# Side-chain replacements in a nanobody against CpcD

The target is CpcD, a protein from cyanobacteria (Cyanophyceae), and the sequence used here may be a single domain of it.

Target sequence: MLLFTVEELEQRGIPYNQKSQFVFQGRLFTKTISFSQRIRETAIELYKSYLNSGVFCMLVETPEYVTICRQK

Starting nanobody (VHH), 122 residues: QVQLVESGGGSVQAGGSLRLSCAASGSVSRIYMLGWYRQAPGKQRELVAAIFSDGSTLYADFVKGRFTISRDNAKNTVYLQMNSLKPEDTAVYYCKALVIIDEERRIVDAYWGQGTQVTVSS

Backbone model:
């Protein structure tokens, strides 16, 4: 499962907070929607459903939110 | 806030059909997703099907084309047509909405219905 904190991405030199799109491991990702941490499990369920349907995505989280980012 | 009311549950023999309905009220214009989850005794709640505001859908693998989710936007109602029902489909079925609670940050939170029982006998 591709799950990272914003801090982990920034430590890797990815300026996540500066743009609506970013490159990770050679793939372009777009931020879609954020989930409150109270429903983090819902974000994970949708992430898995997207992967099963052939949509590549990753999860990026802060202490407050989890965001699904989809490959463009 | 969004309120969700499920209906259409009941008992049916294997091979039969049921149609579940979920009527949404309240801040319905902020709904990002409406979906169906189910929970069988002793199991975790699992996604069955979802429909998004853009009309796209997702289905769990176990559905295998037997169930269809649809939405009537005029009634703010989502439906789950369940065909070829099997005893393993026996569960409480819950409607769930993901609702935008912060438009600037594009953050959603979840609202649940109270559930409707589906029982499939062999």
């Amino acid at each position: 499962m591709l799950l990272f904190t914003v801090e982990e991405l920034e430590q890797r030199g990815i300026p996540y907070n500066q743009k609506s799109q970013f490159v990770f491991q050679g793939r372009l990702f777009t931020k879609t929607i954020s989930f409150s941490q109270r429903i983090r499990e819902t974000a994970i369920e949708l992430y898995k459903s997207y992967l099963n349907s052939g949509v590549f995505c990753m999860l990026v989280e802060t202490p407050e939110y989890v965001t699904i980012c989809r490959q463009k | 806030q969004v309120q969700l009311v499920e209906s259409g549950g009941g008992s049916v023999q294997a091979g039969g059909s049921l149609r579940l309905s979920c009527a949404a009220s309240g801040s319905v214009s902020r709904i990002y997703m409406l979906g169906w989850y189910r929970q069988a005794p002793g199991k975790q709640r699992e996604l069955v099907a979802a429909i998004f505001s853009d009309g796209s859908t997702l289905y769990a693998d176990f559905v295998k084309g037997r169930f269809t989710i649809s939405r009537d936007n005029a009634k703010n109602t989502v439906y789950l047509q369940m065909n070829s029902l099997k005893p393993e489909d026996t569960a409480v079925y819950y409607c769930k909405a993901l609702v935008i609670i912060d438009e600037e940050r594009r953050i959603v939170d979840a609202y649940w219905g109270q559930g409707t029982q589906v029982t499939v006998s062999s």

Numbering runs sequentially along each chain and follows no antibody scheme. The site on the target centres on a strand (T32 to S36), a loop (R38, I39) and a helix (T42 to S53). The nanobody's CDR3 pairs with the strand backbone to backbone, while its framework Y37 and CDR2 L58 meet the helix.

All structures and changes in binding here are computed, not measured. Each mutant is compared with the template it is built from, the best design so far.

## L58V + I107T

Binder L58 rests on target S49 and Y50, and I107, in CDR3, on target S36 and Y65. With both shortened, predicted affinity falls sharply.

V58 reaches only S49, T107 merely grazes the strand, and binder V108 loses its backbone bond to target S36. Thinner nonpolar coverage at either position could be responsible.

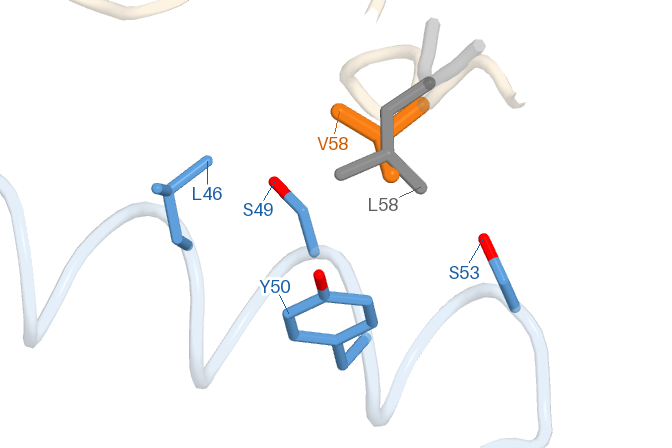
L58V beside target L46, S49, Y50 and S53, with the old side chain gray, the new one orange and the target's residues blue. Throughout, dashed lines are the polar contacts of just the one model drawn; the text follows the consensus of the predictions, so the two can differ.

## K96R + L98R

In CDR3, K96 hydrogen-bonds to target T42, and L98 lies against target F35 and T42. The double arginine mutant ranks far lower.

It has no reliably modelled pose, so its contacts are unknown. Two bulky cations may be hard to accommodate on this partly hydrophobic surface.

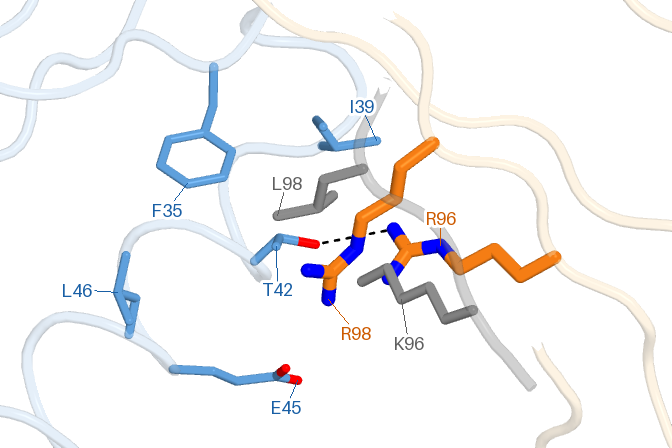
K96R and L98R near target F35, I39, T42, E45 and L46.

## Y32F + R106L

Binder Y32 (CDR1) and R106 (CDR3) both touch target I33, and R106 also hydrogen-bonds to the backbone of target T32. These replacements are expected to hurt.

F32 still meets I33, but L106 keeps only its backbone pairing with target S34. Reduced cover over I33 may contribute, as may the missing tyrosine hydroxyl.

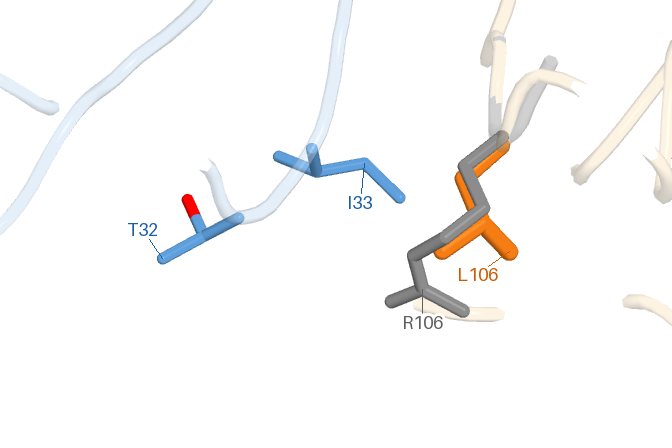
R106L beside target T32 and I33.

## F52Y + R105H

F52, in CDR2, skims target L46 and Y50, while R105, in CDR3, lightly brushes target S34 and Y65. The mutant underperforms in silico.

Y52 gains packing and a hydrogen bond with Y50, and H105 stays marginal. The contacts do not explain the decline.

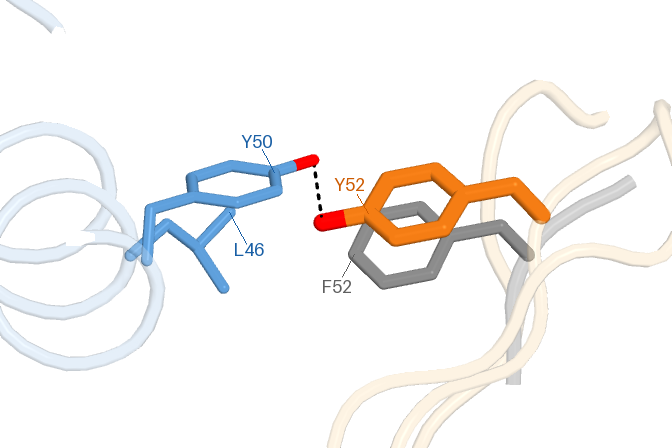
F52Y beside target L46 and Y50.

## R106K + I107F

Binder R106 reaches target T32 and I33, and its neighbour I107 covers target S36 and Y65. With lysine and phenylalanine there, the design ranks lower.

K106 retains only backbone pairing, and F107 lies on target S34 and Y65. Contacts with the helix rearrange, with binder Y37 losing its hydrogen bond to target E45, so the larger ring may shift the nanobody.

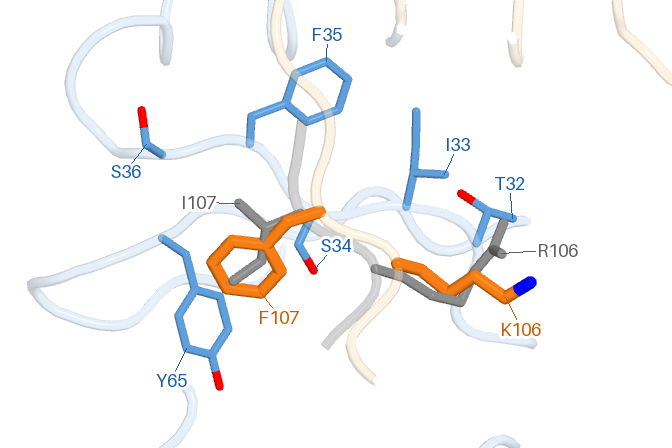
R106K and I107F along target T32 to S36 and Y65.

## F52Y + L98I + R105D + D109E

Binder F52 and R105 make only glancing contacts, L98 sits on target F35 and T42, and D109, in CDR3, forms a salt bridge with target R38. Predicted affinity falls.

E109 preserves the bridge, Y52 meets target L46 and D105 remains peripheral. I98 loses F35, suggesting that isoleucine's earlier branch fits poorly, though four replacements blur the cause.

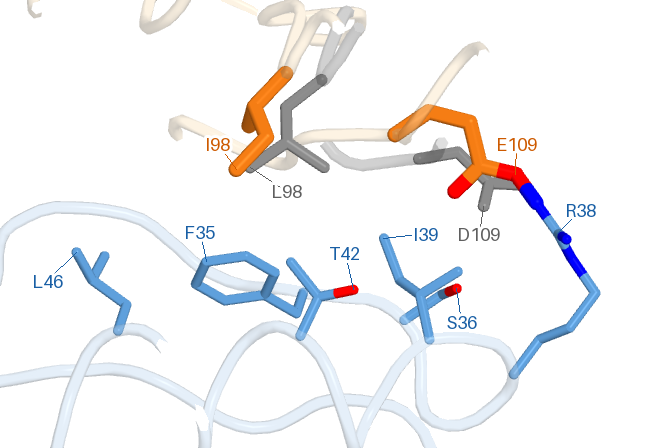
L98I and D109E near target F35, R38, I39 and T42.

## L98E + R105P

This mutant puts a charge where binder L98 meets target F35 and T42, and a proline at the loosely engaged R105. It ranks below the template.

P105 settles against target Y65, but E98 hardly reaches either of leucine's partners. A carboxylate is probably a poor match for the F35 ring.

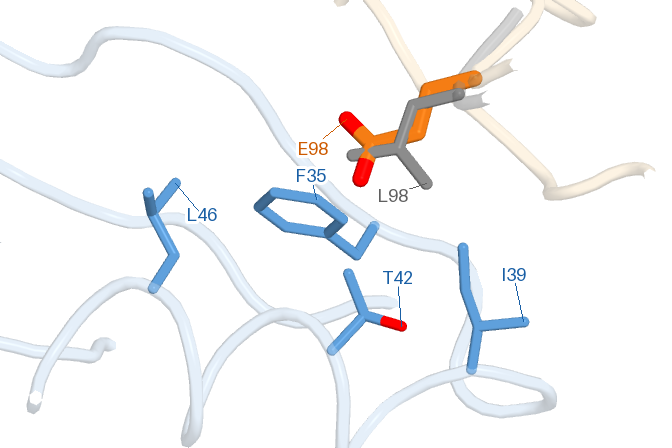
L98E among target F35, I39, T42 and L46.

## F52I + A110Q

Binder F52 only skims the target helix, and A110, in CDR3, touches target I39. Predicted affinity rises, and this mutant becomes the template.

I52 nestles against target Y50, while Q110 keeps I39 and adds a hydrogen bond to target T42. Elsewhere, binder Y32 bonds to Y50 and binder D54 forms a salt bridge with target R70, although contacts with target L46 and S36 are lost. The smaller isoleucine may let CDR2 settle closer, while glutamine reaches a polar partner that alanine cannot.

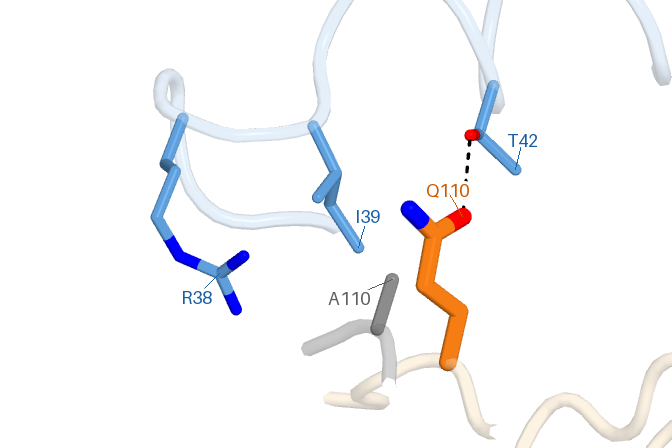
A110Q beside target R38, I39 and T42.

## Y59F + L98S + R106V + D109A

Y59, in CDR2, makes backbone hydrogen bonds with target N52 and S53. Binder L98 touches target F35, R106 holds the strand, and D109 pairs with target R38. Replacing all four is expected to hurt badly.

The nanobody adopts a different pose: S98 and A109 have no stable partners, F59 grazes S53, and V106 moves to target R38 and I39. Removing several anchors together probably undoes the original arrangement.

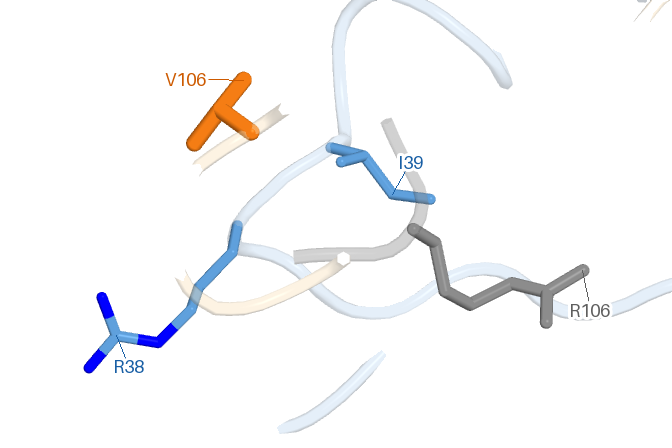
R106V near target R38 and I39, with the old binder laid onto the new pose.

## R105S + Q110A

In this template, binder R105 hydrogen-bonds to target Y65, and Q110 engages target I39 and T42. The mutant ranks much lower.

Both hydrogen bonds vanish, and binder Y32 and I52 lose their hold on target Y50. The short side chains probably cannot span the gaps, though neither replacement is tested alone.

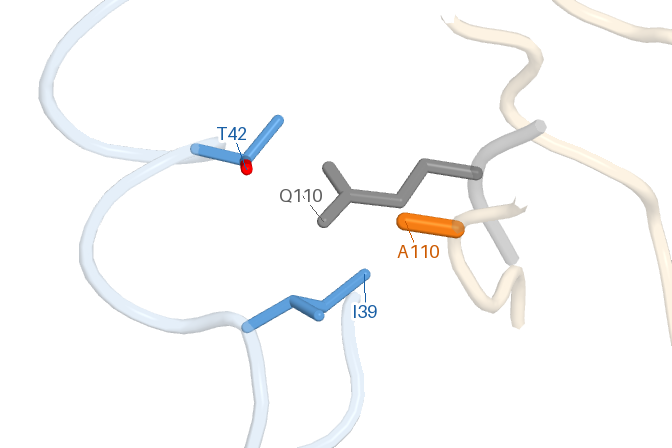
Q110A beside target I39 and T42.

## L58W + V108F

Binder L58 covers target S49 and Y50. V108, in CDR3, lies against target I33 and F35 while pairing with the S34 backbone. With aromatics at both positions, predicted affinity drops steeply.

No dependable pose emerges. The rings may be too large for surfaces that already fit closely.

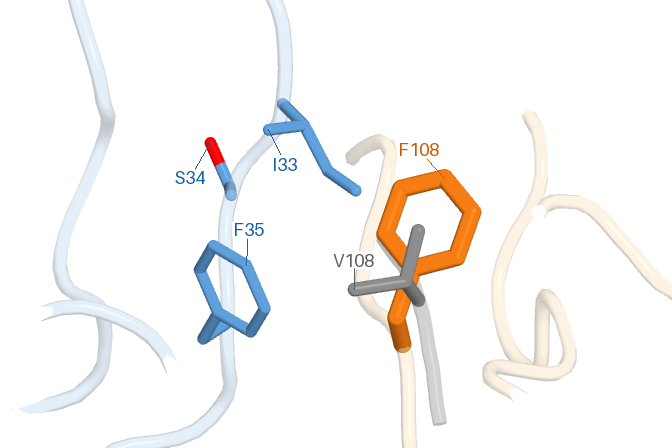
V108F beside target I33, S34 and F35.

## I52W + Y59W

Binder I52 contacts target Y50, and Y59 bonds to target N52 and S53. The double tryptophan mutant underperforms in silico.

W52 meets target L46 instead, W59 disengages, and the bridge from binder D54 to target R70 breaks. Extra bulk plausibly displaces CDR2.

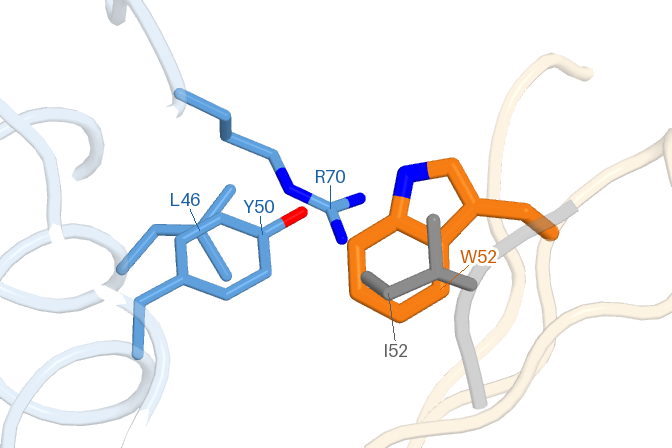
I52W near target L46, Y50 and R70.

## I52Y + S56A + L58I + I107V

In CDR2, I52 and L58 share target Y50, and S56 brushes target R70. In CDR3, I107 rests on target Y65. This combination ranks lower.

Y52 moves to target L46, I58 keeps only target S49, A56 has no lasting contact, and V107 touches target S34 and Y65. As with tryptophan at binder position 52, Y50 packing and the R70 salt bridge are lost, which may explain the result.

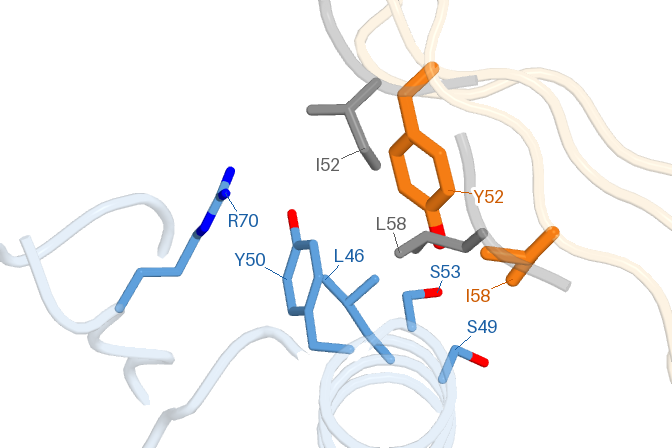
L58I and I52Y near target L46, S49, Y50, S53 and R70.

## I107L + D109E

Binder I107 touches target Y65, and D109 pairs with target R38. The mutant outperforms the template in silico, and both replacements carry forward.

L107 spreads over target S34, F35 and Y65, and E109 keeps the salt bridge. Binder I100 and R105 gain packing, while Q110 leaves target I39. Leucine's shape may suit the strand better, but the longer acid could also contribute.

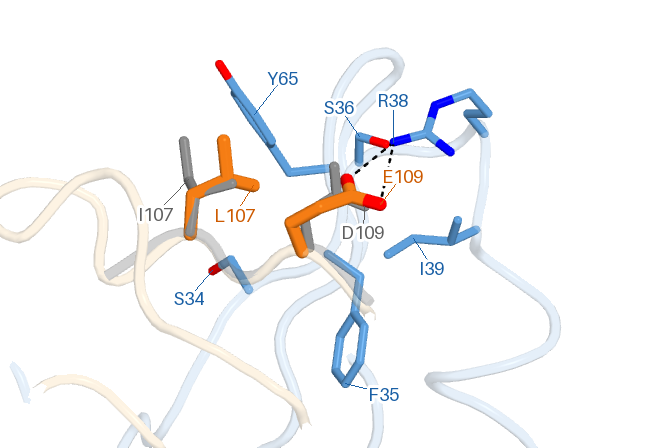
I107L and D109E near target S34, F35, R38 and Y65.

## D54Y + V108F

Binder D54, in CDR2, bridges to target R70, and V108 fits against target I33 and F35. Predicted affinity falls a long way.

The pose is too uncertain to interpret. Both mutants containing V108F end this way, which suggests crowding at the strand, although removing the charge at D54 may also matter.

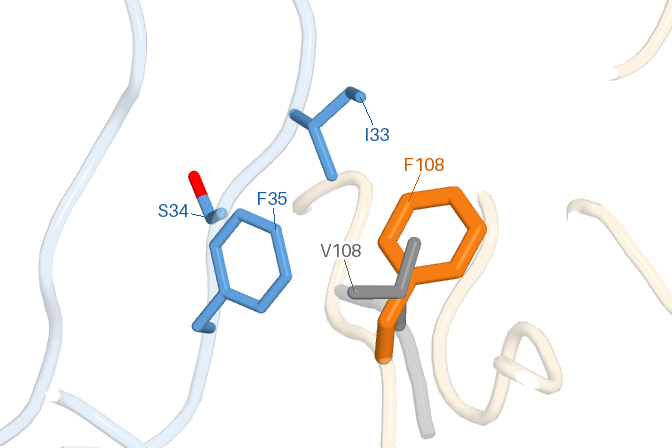
V108F against target I33, S34 and F35.

## S29F + S56T + E104A + R106S

Binder S29 (CDR1) and E104 (CDR3) have no stable target contacts, and S56 grazes target R70. R106 bonds to the backbones of target T32 and S34. The mutant ranks higher and becomes the template.

T56 hydrogen-bonds to R70, a plausible source of the gain, while F29 and A104 remain unengaged. S106 keeps only the S34 pairing, and binder Y32 now leans on target T32. Arginine, which had already stopped covering target I33, appears dispensable here.

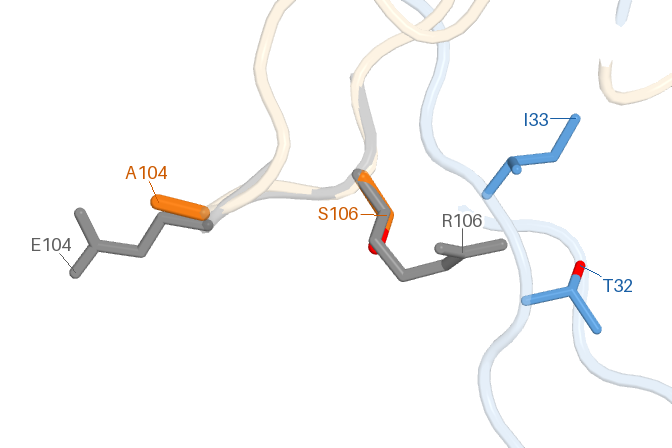
R106S and E104A with target T32 and I33.

## The final design

The last template is the best overall and ranks far above the start, with a confidently predicted interface. It carries S29F + F52I + S56T + E104A + R106S + I107L + D109E + A110Q.

Final sequence: QVQLVESGGGSVQAGGSLRLSCAASGSVFRIYMLGWYRQAPGKQRELVAAIISDGTTLYADFVKGRFTISRDNAKNTVYLQMNSLKPEDTAVYYCKALVIIDEARSLVEQYWGQGTQVTVSS

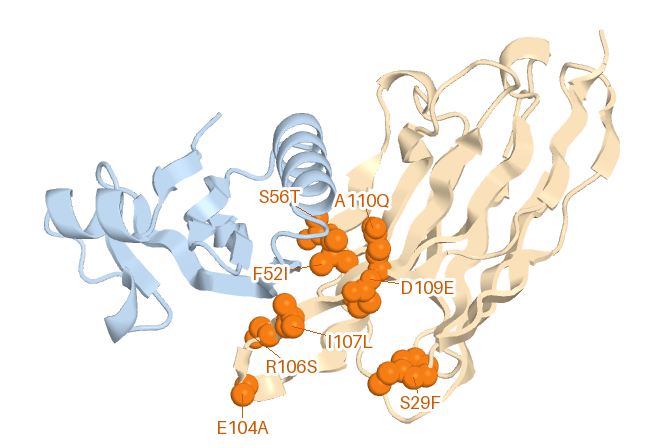
The final complex, with the target pale blue, the binder pale orange and the replaced side chains as orange spheres.

## What this target wants from a binder

Along the strand, the predictions favor backbone pairing from binder positions 106 and 108 to target S34, with aliphatic L98, L107 and V108 covering target I33, F35 and Y65. On the helix, they favor similarly modest hydrophobes, binder I52 and L58, around target Y50.

Polar partners surround these patches. Binder E109 supplies an acid for target R38, and binder D54 and T56 offer an acid and a hydroxyl to target R70. Binder Y37 and K96 meet target E45, while the long binder side chains Q110 and R105 hydrogen-bond to target T42 and Y65, respectively.

The predictions disfavor tyrosine or tryptophan at binder position 52, phenylalanine at 108, and every tested departure from leucine at 58 or 98. Because the replacements always come in groups, these preferences are inferred from combinations.